Nanobody design against a PqqD family chaperone

The target, a lasso peptide biosynthesis PqqD family chaperone from Actinomycetes: MKQNDQTGATRFSRASTEYGDVVLDEKKGKYWHLNETATLVLTIFQQGGNHESAVSKLVAEYNVDAATAQVDVTVLYDQLQKVGLI

The starting nanobody: QVQLQESGGGLVQAGGSLRLSCAASGSGLSIDAAGWYRQAPGKQRELVAHSFSSGGTIYADSVKGRFTISRDNAKNTVYLQMNSLKPEDTAVYYCNAYITIGSDPAYDYWGQGTQVTVSS

Structure prediction before any mutation:
């Protein structure tokens, strides 16, 4: 199981369930449960999107103001990094 | 200025329930994102649950289905409802919140922690 330092690869597994998305950190053997909104942001970053794209999508999809979305994306990005999902 | 005060911790039997509260004090503030972390003796602090103003949530698998994070923006309070508690949930629980005051940038704040002890 690779750490994110050898080839730059991050390893995770993702399943959609009736509870939302379950994401496995294969390195630590830990699962995280993200709802639809958090999954949207995760997907954008995993596809190589940037903070601006994630903010724009949240504003468009969930009718939140841009300042709120910017804080949410910043905090989500930090959390997703800490748990190894990006 | 801004203070986060946790409450609701204590001693509870396995299978029991507790509700943690984290109240932000100050005027003109809004909670943007908030979460609960826990730290057991000899272990690193770990994320338990996080809530975002856009409606996003993250839960650790160990608590999904048993714990629920919620918020009451009118009271500037974040909650963690803890059901079906297990001895493994024993830890100091910390609230972390990102708070905006007026037009200032958001900053994060931490509570002092509240002890949760689950006896078998």
């Amino acid at each position: 199981m690779k750490q994110n330092d050898q080839t730059g690869a991050t390893r995770f597994s993702r399943a959609s369930t009736e509870y939302g998305d379950v994401v496995l950190d294969e390195k630590k053997g830990k699962y995280w449960h993200l709802n639809e909104t958090a999954t949207l942001v995760l997907t954008i970053f995993q596809q190589g999107g940037n903070h601006e794209s994630a903010v724009s999508k949240l504003v468009a999809e969930y009718n939140v103001d841009a300042a709120t979305a910017q804080v949410d994306v910043t905090v989500l990005y930090d959390q997703l990094q800490k748990v190894g999902l990006i | 200025q801004v203070q986060l005060q946790e409450s609701g911790g204590g001693l509870v039997q396995a299978g029991g329930s507790l509700r943690l509260s984290c109240a932000a004090s100050g005027s003109g503030l809004s909670i943007d994102a908030a979460g609960w972390y826990r730290q057991a003796p000899g272990k690193q602090r770990e994320l338990v649950a996080h809530s975002f103003s856009s409606g996003g949530t993250i839960y650790a698998d160990s608590v999904k289905g048993r714990f629920t994070i919620s918020r009451d923006n009118a009271k500037n309070t974040v909650y963690l409802q803890m059901n079906s508690l297990k001895p493994e949930d024993t830890a100091v629980y910390y609230c972390n919140a990102y708070i905006t005051i007026g037009s200032d940038p958001a900053y994060d704040y931490w509570g002092q922690g509240t002890q949760v002890t689950v006896s078998s």

The site has two parts. The nanobody's CDR2 and nearby framework run along the target's Tyr31 to Asn35, making backbone hydrogen bonds. All three CDRs also meet a target helix carrying Val71, Asp72, Val75, Leu76 and Gln79.

All structures and outcomes here are computed, and none has been tested experimentally. Numbering is sequential along each chain, not by an antibody scheme. Swapped residues belong to the binder, and the residues they touch belong to the target. Each round is compared with the parent sequence, the best design up to that point.

1. The swaps are p.Tyr98Lys and p.Thr100Ser, both in CDR3. Tyr98 packs against Val75, while Thr100 has no steady contact. The short version: predicted binding is far worse. No reliable pose emerges. Losing the ring on Val75 is a plausible cause, but the swaps are not separated.

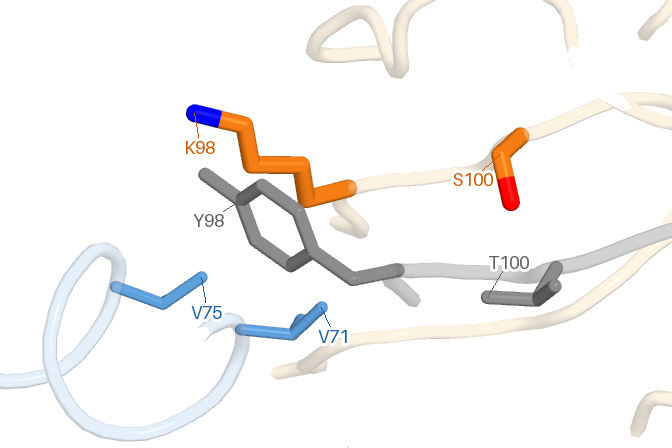
Swaps p.Tyr98Lys and p.Thr100Ser near Val71 and Val75, with old side chains gray, new ones orange and target residues blue. Here and below, any dashes link polar atoms that lie close in one sampled model; the text goes by what most predictions agree on, which may be fewer bonds.

2. This round pairs p.Gly56Ala with p.Tyr98His. Gly56, in CDR2, only grazes Asn35, Thr37 and Ala38, and Tyr98 rests on Val75. The variant is predicted to roughly match the parent sequence, which stays. Ala56 packs against Thr37 and Ala38, and His98 keeps the Val75 contact. Both swaps may be neutral, or they may cancel.

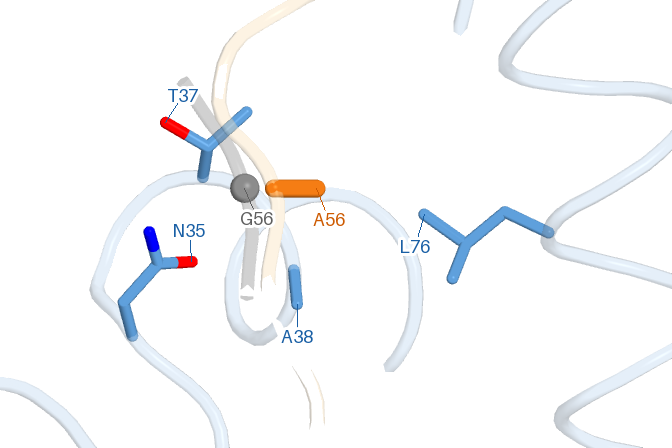
Swap p.Gly56Ala with target Asn35, Thr37, Ala38 and Leu76.

3. The binder is changed by p.Ala33Ser and p.Tyr98Ile, at two residues that lean on Val75. What follows for predicted binding is a large impairment. The complex cannot be placed with confidence. A new hydroxyl beside a hydrophobic valine could be responsible, as could the missing ring.

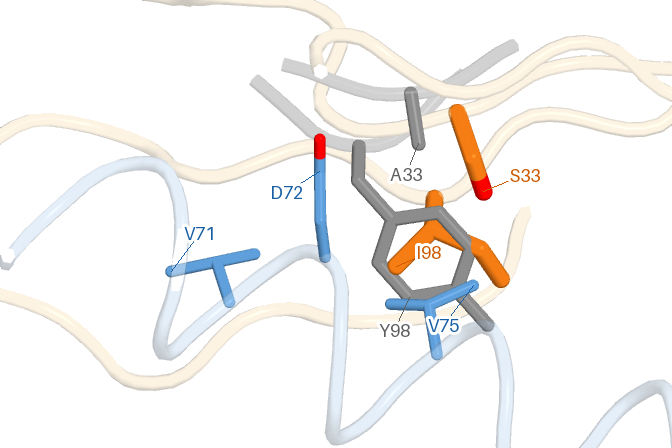
Swaps p.Ala33Ser and p.Tyr98Ile near target Val71, Asp72 and Val75.

4. Here p.Gly56Ala comes alone, replacing the glycine that skims Asn35, Thr37 and Ala38. This binder is expected to stick better than the parent sequence, and replaces it. The added methyl packs against Thr37 and Ala38, probably filling a small gap. By inference, His98 offset this gain in round 2.

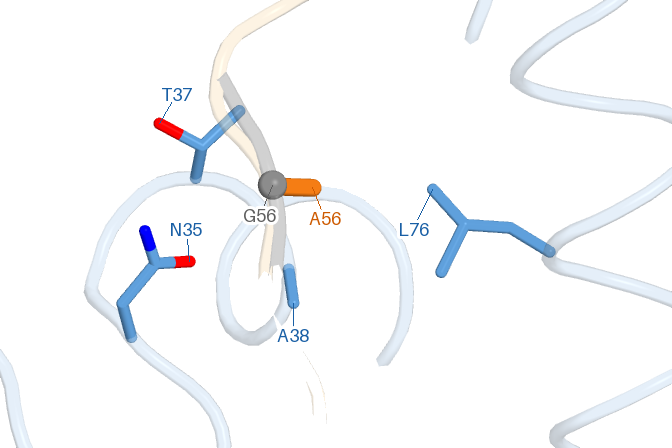
Swap p.Gly56Ala beside target Asn35, Thr37, Ala38 and Leu76.

5. CDR1 takes p.Asp32Lys and p.Ala33Gly. Asp32 lies against Val71 and Ala33 against Val75. The resulting sequence is predicted to bind more loosely. Lys32 still reaches Val71, but Gly33 has no steady contact, and binder Phe52 trades Asp72 for Gln79. Either the lost methyl or the reversed charge could explain the decline.

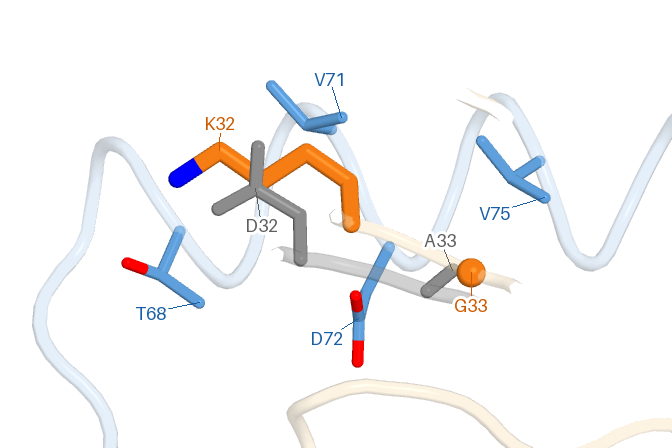
Swaps p.Asp32Lys and p.Ala33Gly near target Val71, Asp72 and Val75.

6. The swaps are p.Ser53Arg and p.Ala106Leu. Ser53 hydrogen-bonds to Asp72 through the backbone, and Ala106 touches Val71. In short, predicted binding is better, and both are carried forward. Arg53 keeps the backbone bond and adds packing on Thr68, while Leu106 stays on Val71. Elsewhere, binder Ser54 reaches Val64, Tyr98 bonds to Gln79, and Phe52 shifts from Asp72 to Gln79. The longer side chains probably cover more of the helix, though neither can be credited alone.

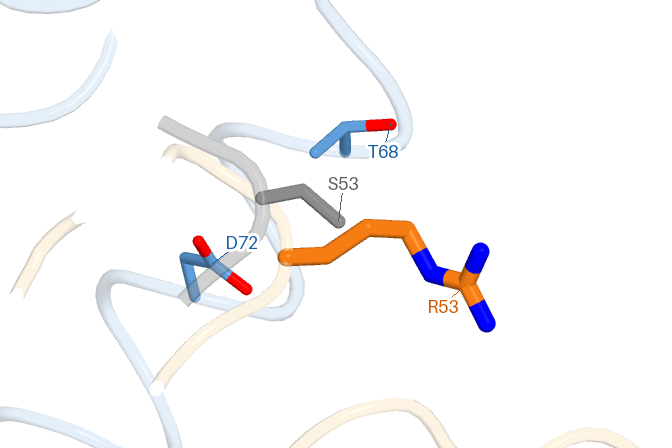
Swap p.Ser53Arg with target Thr68 and Asp72.

7. This round combines p.Phe52Thr and p.Asp108Glu. Phe52 packs on Val75, Leu76 and Gln79, and Asp108 forms a salt bridge with Lys82. The variant is predicted to outbind the parent sequence and takes its place. Thr52 retains Val75 and Leu76, and both touches and hydrogen-bonds to Asp72. Glu108 keeps the bridge, although it sits near the like-charged Asp78. Binder Tyr37, Ala56 and Ile58 gain packing on Gln79, Leu76 and Leu80 respectively, while Ser54 loses its packing on Asp72. A smaller residue at 52 may let CDR2 settle closer, but its share of the gain is unknown.

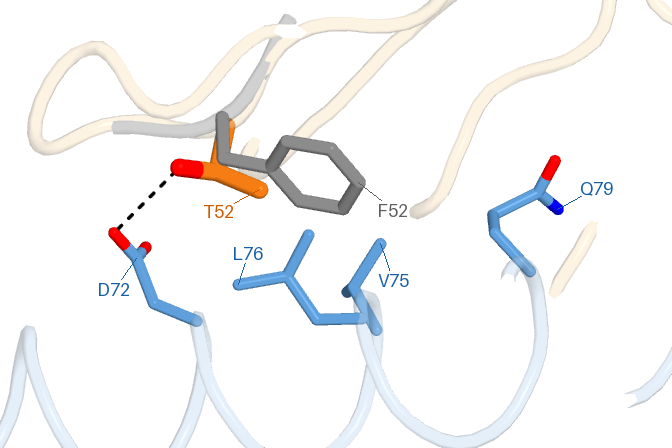
Swap p.Phe52Thr among target Asp72, Val75, Leu76 and Gln79.

8. The binder is changed by p.Thr52Arg and p.Asn96Glu. Thr52 sits among Asp72, Val75 and Leu76, and Asn96 hydrogen-bonds to Gln79. The computed result is a severe impairment of binding. No dependable pose is found. Arginine may fit poorly against the hydrophobic residues, and glutamate adds negative charge toward a helix already carrying Asp78.

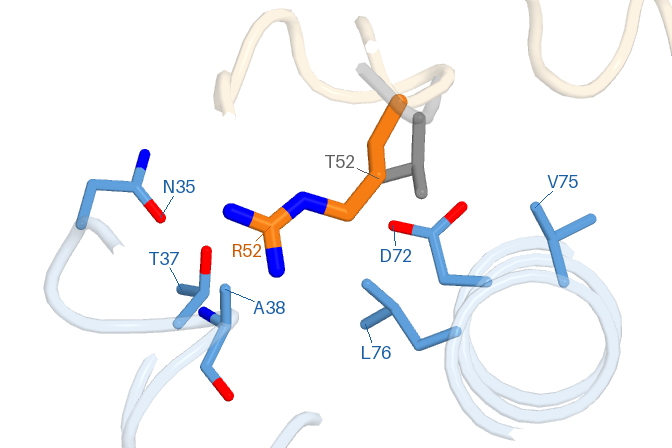
Swap p.Thr52Arg overlaid on the parent pose, with target Asp72, Val75 and Leu76.

9. The single swap p.Ser54Leu replaces a serine that touches Val64 and bonds to Asp72 through both side chain and backbone. This binder is expected to stick about as well as the parent sequence, which is retained. Leu54 keeps the backbone bond and packs on target Leu58, Val64, Thr68 and Asp72. That packing apparently balances the losses: the hydroxyl's bond, binder Glu46's salt bridge to Lys30, and Tyr98's packing on Gln79.

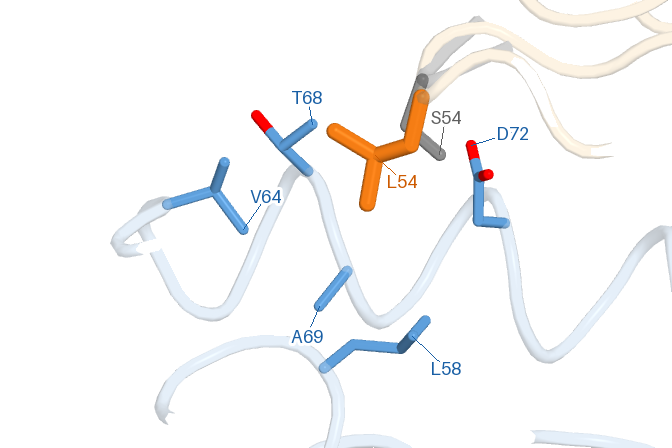
Swap p.Ser54Leu with target Leu58, Val64, Thr68 and Asp72.

10. The swaps are p.Arg53Lys and p.Ala56Gly. Arg53 contacts Thr68 and Asp72, while Ala56 nestles against Thr37, Ala38 and Leu76. The sequence containing them is predicted to bind far more loosely. Its placement on the target is uncertain. Removing the methyl that helped in round 4 probably contributes, though the lysine may too.

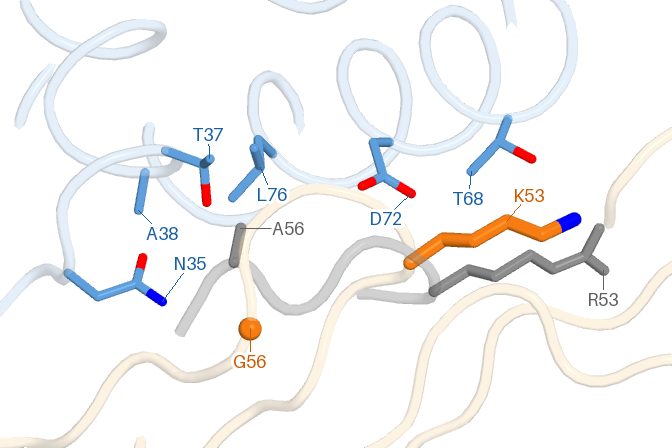
Swaps p.Arg53Lys and p.Ala56Gly overlaid on the parent pose, with target Thr37, Ala38, Thr68 and Leu76.

11. This round brings p.Arg53Gly and p.Tyr59Met. Arg53 packs on Thr68 and has a backbone bond to Asp72, and Tyr59 pairs backbone to backbone with His33. The short version: much worse predicted binding. Both backbone bonds survive, but the Thr68 contact goes, along with a bond from binder Thr57 to Asn35 and Tyr98's packing on Gln79. Glycine may loosen CDR2, though the methionine's part is unresolved.

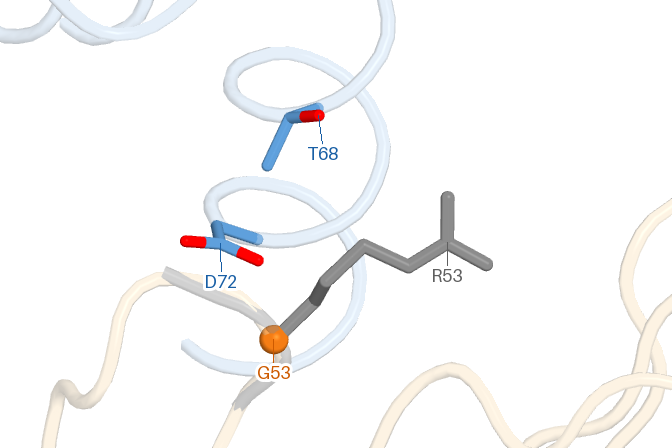
Swap p.Arg53Gly with target Thr68 and Asp72.

12. CDR3 takes p.Asn96Phe and p.Tyr98Phe. Asn96 bonds to Gln79, and Tyr98 now packs on Val75, Asp78 and Gln79 and hydrogen-bonds to the last two. The variant is predicted to fall far short of the parent sequence. It has no convincing pose. Neither phenylalanine can make those side-chain hydrogen bonds, and the extra bulk at 96 may also crowd the helix.

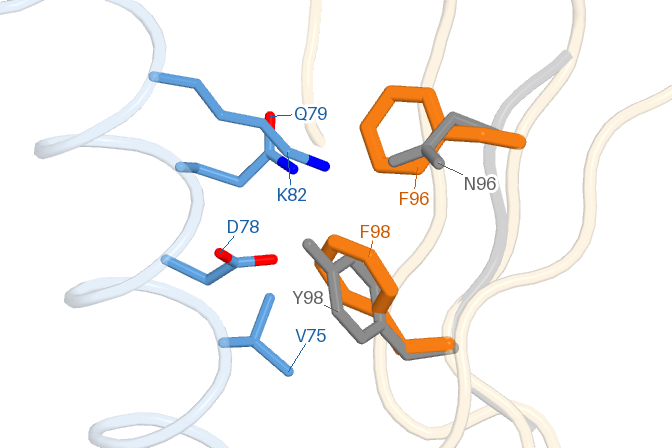
Swaps p.Asn96Phe and p.Tyr98Phe overlaid on the parent pose, with target Val75, Asp78, Gln79 and Lys82.

13. The binder is changed only by p.Thr52Lys, at the threonine that bonds to Asp72 and touches Val75 and Leu76. A large impairment of binding is predicted. No trustworthy pose remains. Since phenylalanine was accommodated earlier, size alone is an unlikely cause. A long, charged side chain probably suits this partly hydrophobic spot badly despite the nearby Asp72, which also fits round 8.

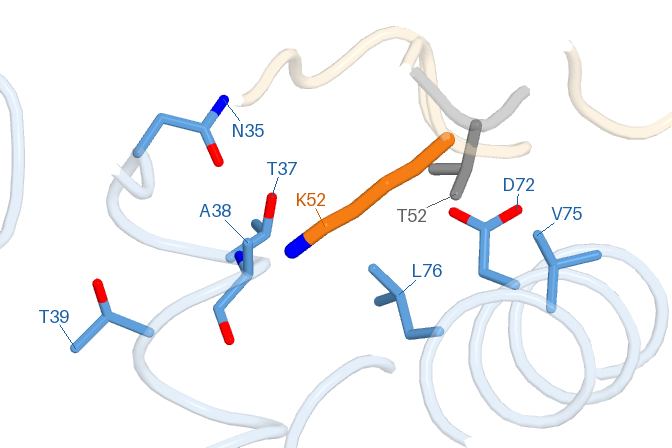
Swap p.Thr52Lys overlaid on the parent pose, with target Thr37, Asp72, Val75 and Leu76.

14. The swap p.Tyr98Ile comes alone, replacing the tyrosine that spans Val75, Asp78 and Gln79. This binder is expected to stick far less well than the parent sequence. Its binding mode is undefined. Isoleucine lacks both ring and hydroxyl, which suggests that hydrophobicity is not enough here.

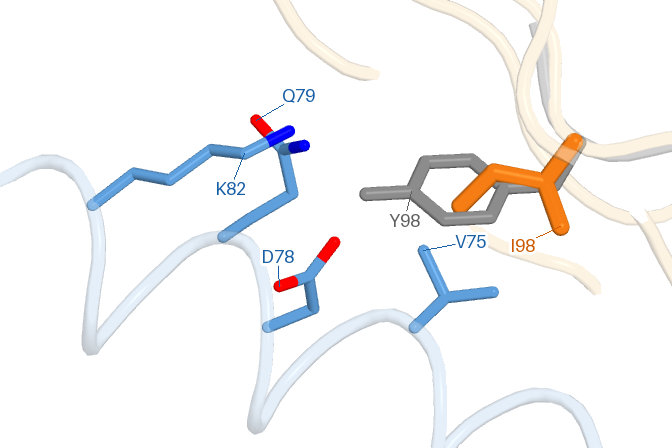
Swap p.Tyr98Ile overlaid on the parent pose, with target Val75, Asp78 and Gln79.

15. The swaps are p.Ser54Arg and p.Tyr98Gly. Ser54 contacts Val64 and Asp72, and Tyr98 contacts Val75, Asp78 and Gln79. The new sequence is predicted to bind much more loosely. No credible complex forms. Losing the tyrosine could account for this by itself, so little is learned about arginine at 54.

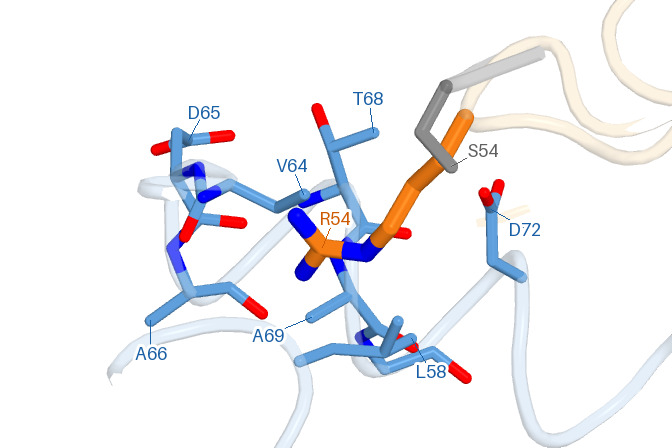
Swap p.Ser54Arg overlaid on the parent pose, with target Leu58, Val64, Thr68 and Asp72.

16. The swap p.Tyr98Asn puts a small amide in place of the ring on Val75, Asp78 and Gln79. In brief, predicted binding is far worse. The binder adopts a different pose, in which Asn98 touches and bonds to target Asn4. Asparagine seems too short to stand in for tyrosine at the original site.

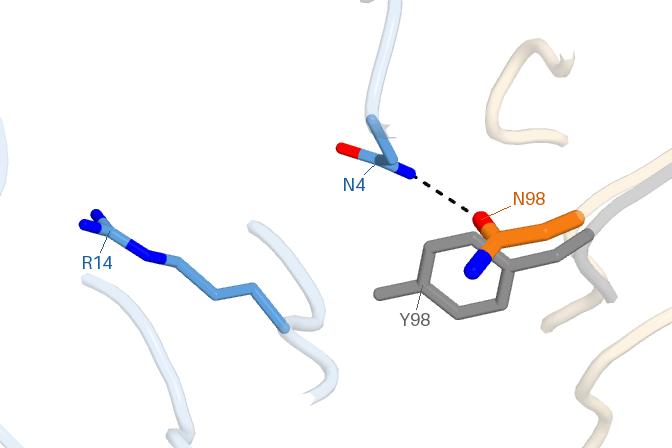
Swap p.Tyr98Asn with the binders superimposed, showing target Asn4 and Arg14.

17. The swap p.Ser54Ile replaces the serine that touches Val64 and bonds to Asp72. The variant is predicted to be about level with the parent sequence, which stays. Ile54 keeps the backbone bond and packs on target Leu58, Tyr62, Val64, Thr68, Ala69 and Asp72. The hydroxyl's bond is lost, as are binder Glu46's bridge to Lys30, Asn96's bond to Gln79 and Tyr98's packing on Asp78. As with leucine, gains and losses appear to cancel.

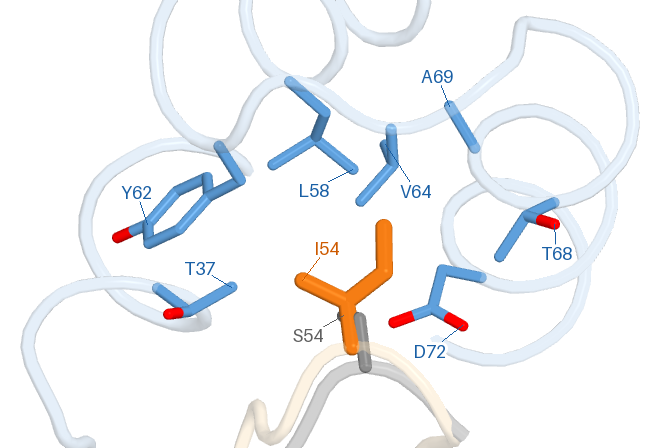
Swap p.Ser54Ile with target Leu58, Tyr62, Val64, Thr68 and Asp72.

18. The binder is changed by p.Ile58Val, at a residue that packs on Leu34 and Leu80. What follows is a large predicted drop in binding. The pose becomes unreliable. Valine is only one carbon smaller, so Ile58 may need its full reach to bridge the target's strand and helix, though the contacts hardly explain so large an effect.

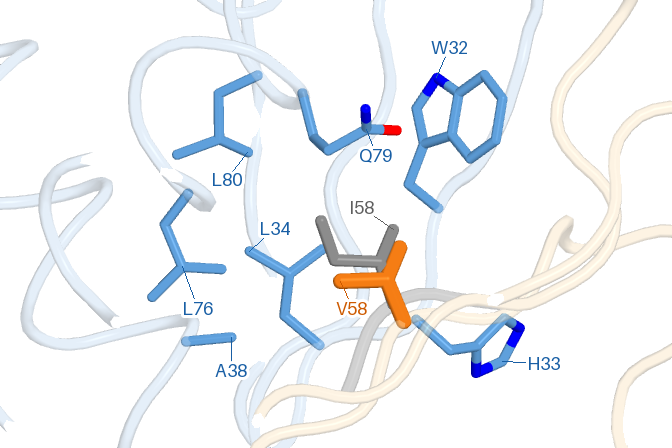
Swap p.Ile58Val overlaid on the parent pose, with target Leu34, Leu76 and Leu80.

The best design comes from round 7 and carries p.Phe52Thr, p.Ser53Arg, p.Gly56Ala, p.Ala106Leu and p.Asp108Glu. It is predicted to bind far better than the start, with a confidently modelled interface.

Its sequence: QVQLQESGGGLVQAGGSLRLSCAASGSGLSIDAAGWYRQAPGKQRELVAHSTRSGATIYADSVKGRFTISRDNAKNTVYLQMNSLKPEDTAVYYCNAYITIGSDPLYEYWGQGTQVTVSS

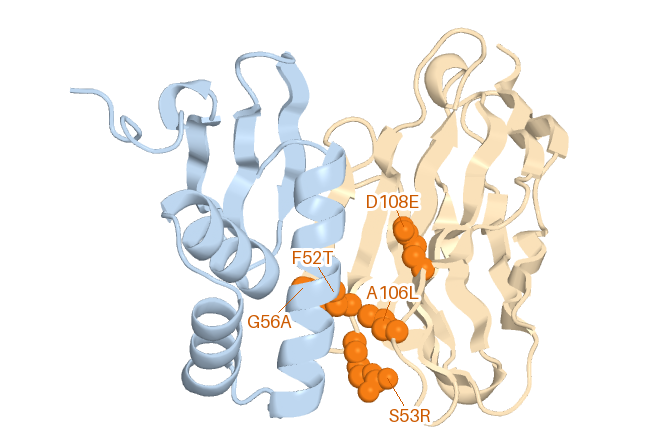
The final complex, with the target pale blue, the binder pale orange and side chains that differ from the start as orange spheres.

The predictions favor a binder whose residues 57 to 61 pair with the target's Tyr31 to Asn35 while its loops cover the helix. They favor tyrosine at 98 across Val75, Asp78 and Gln79, isoleucine at 58 against Leu34 and Leu80, and alanine rather than glycine at 56, beside Thr37 and Ala38. With less certainty, because these changed only in pairs, they favor threonine at 52 by Asp72, arginine at 53 on Thr68, leucine at 106 on Val71, alanine at 33 on Val75 and asparagine at 96 by Gln79. An acidic residue at 108 pairs with Lys82, and position 54 accepts serine, leucine or isoleucine about equally. They argue against a long positive side chain at 52, shortening Ile58, and giving up Tyr98.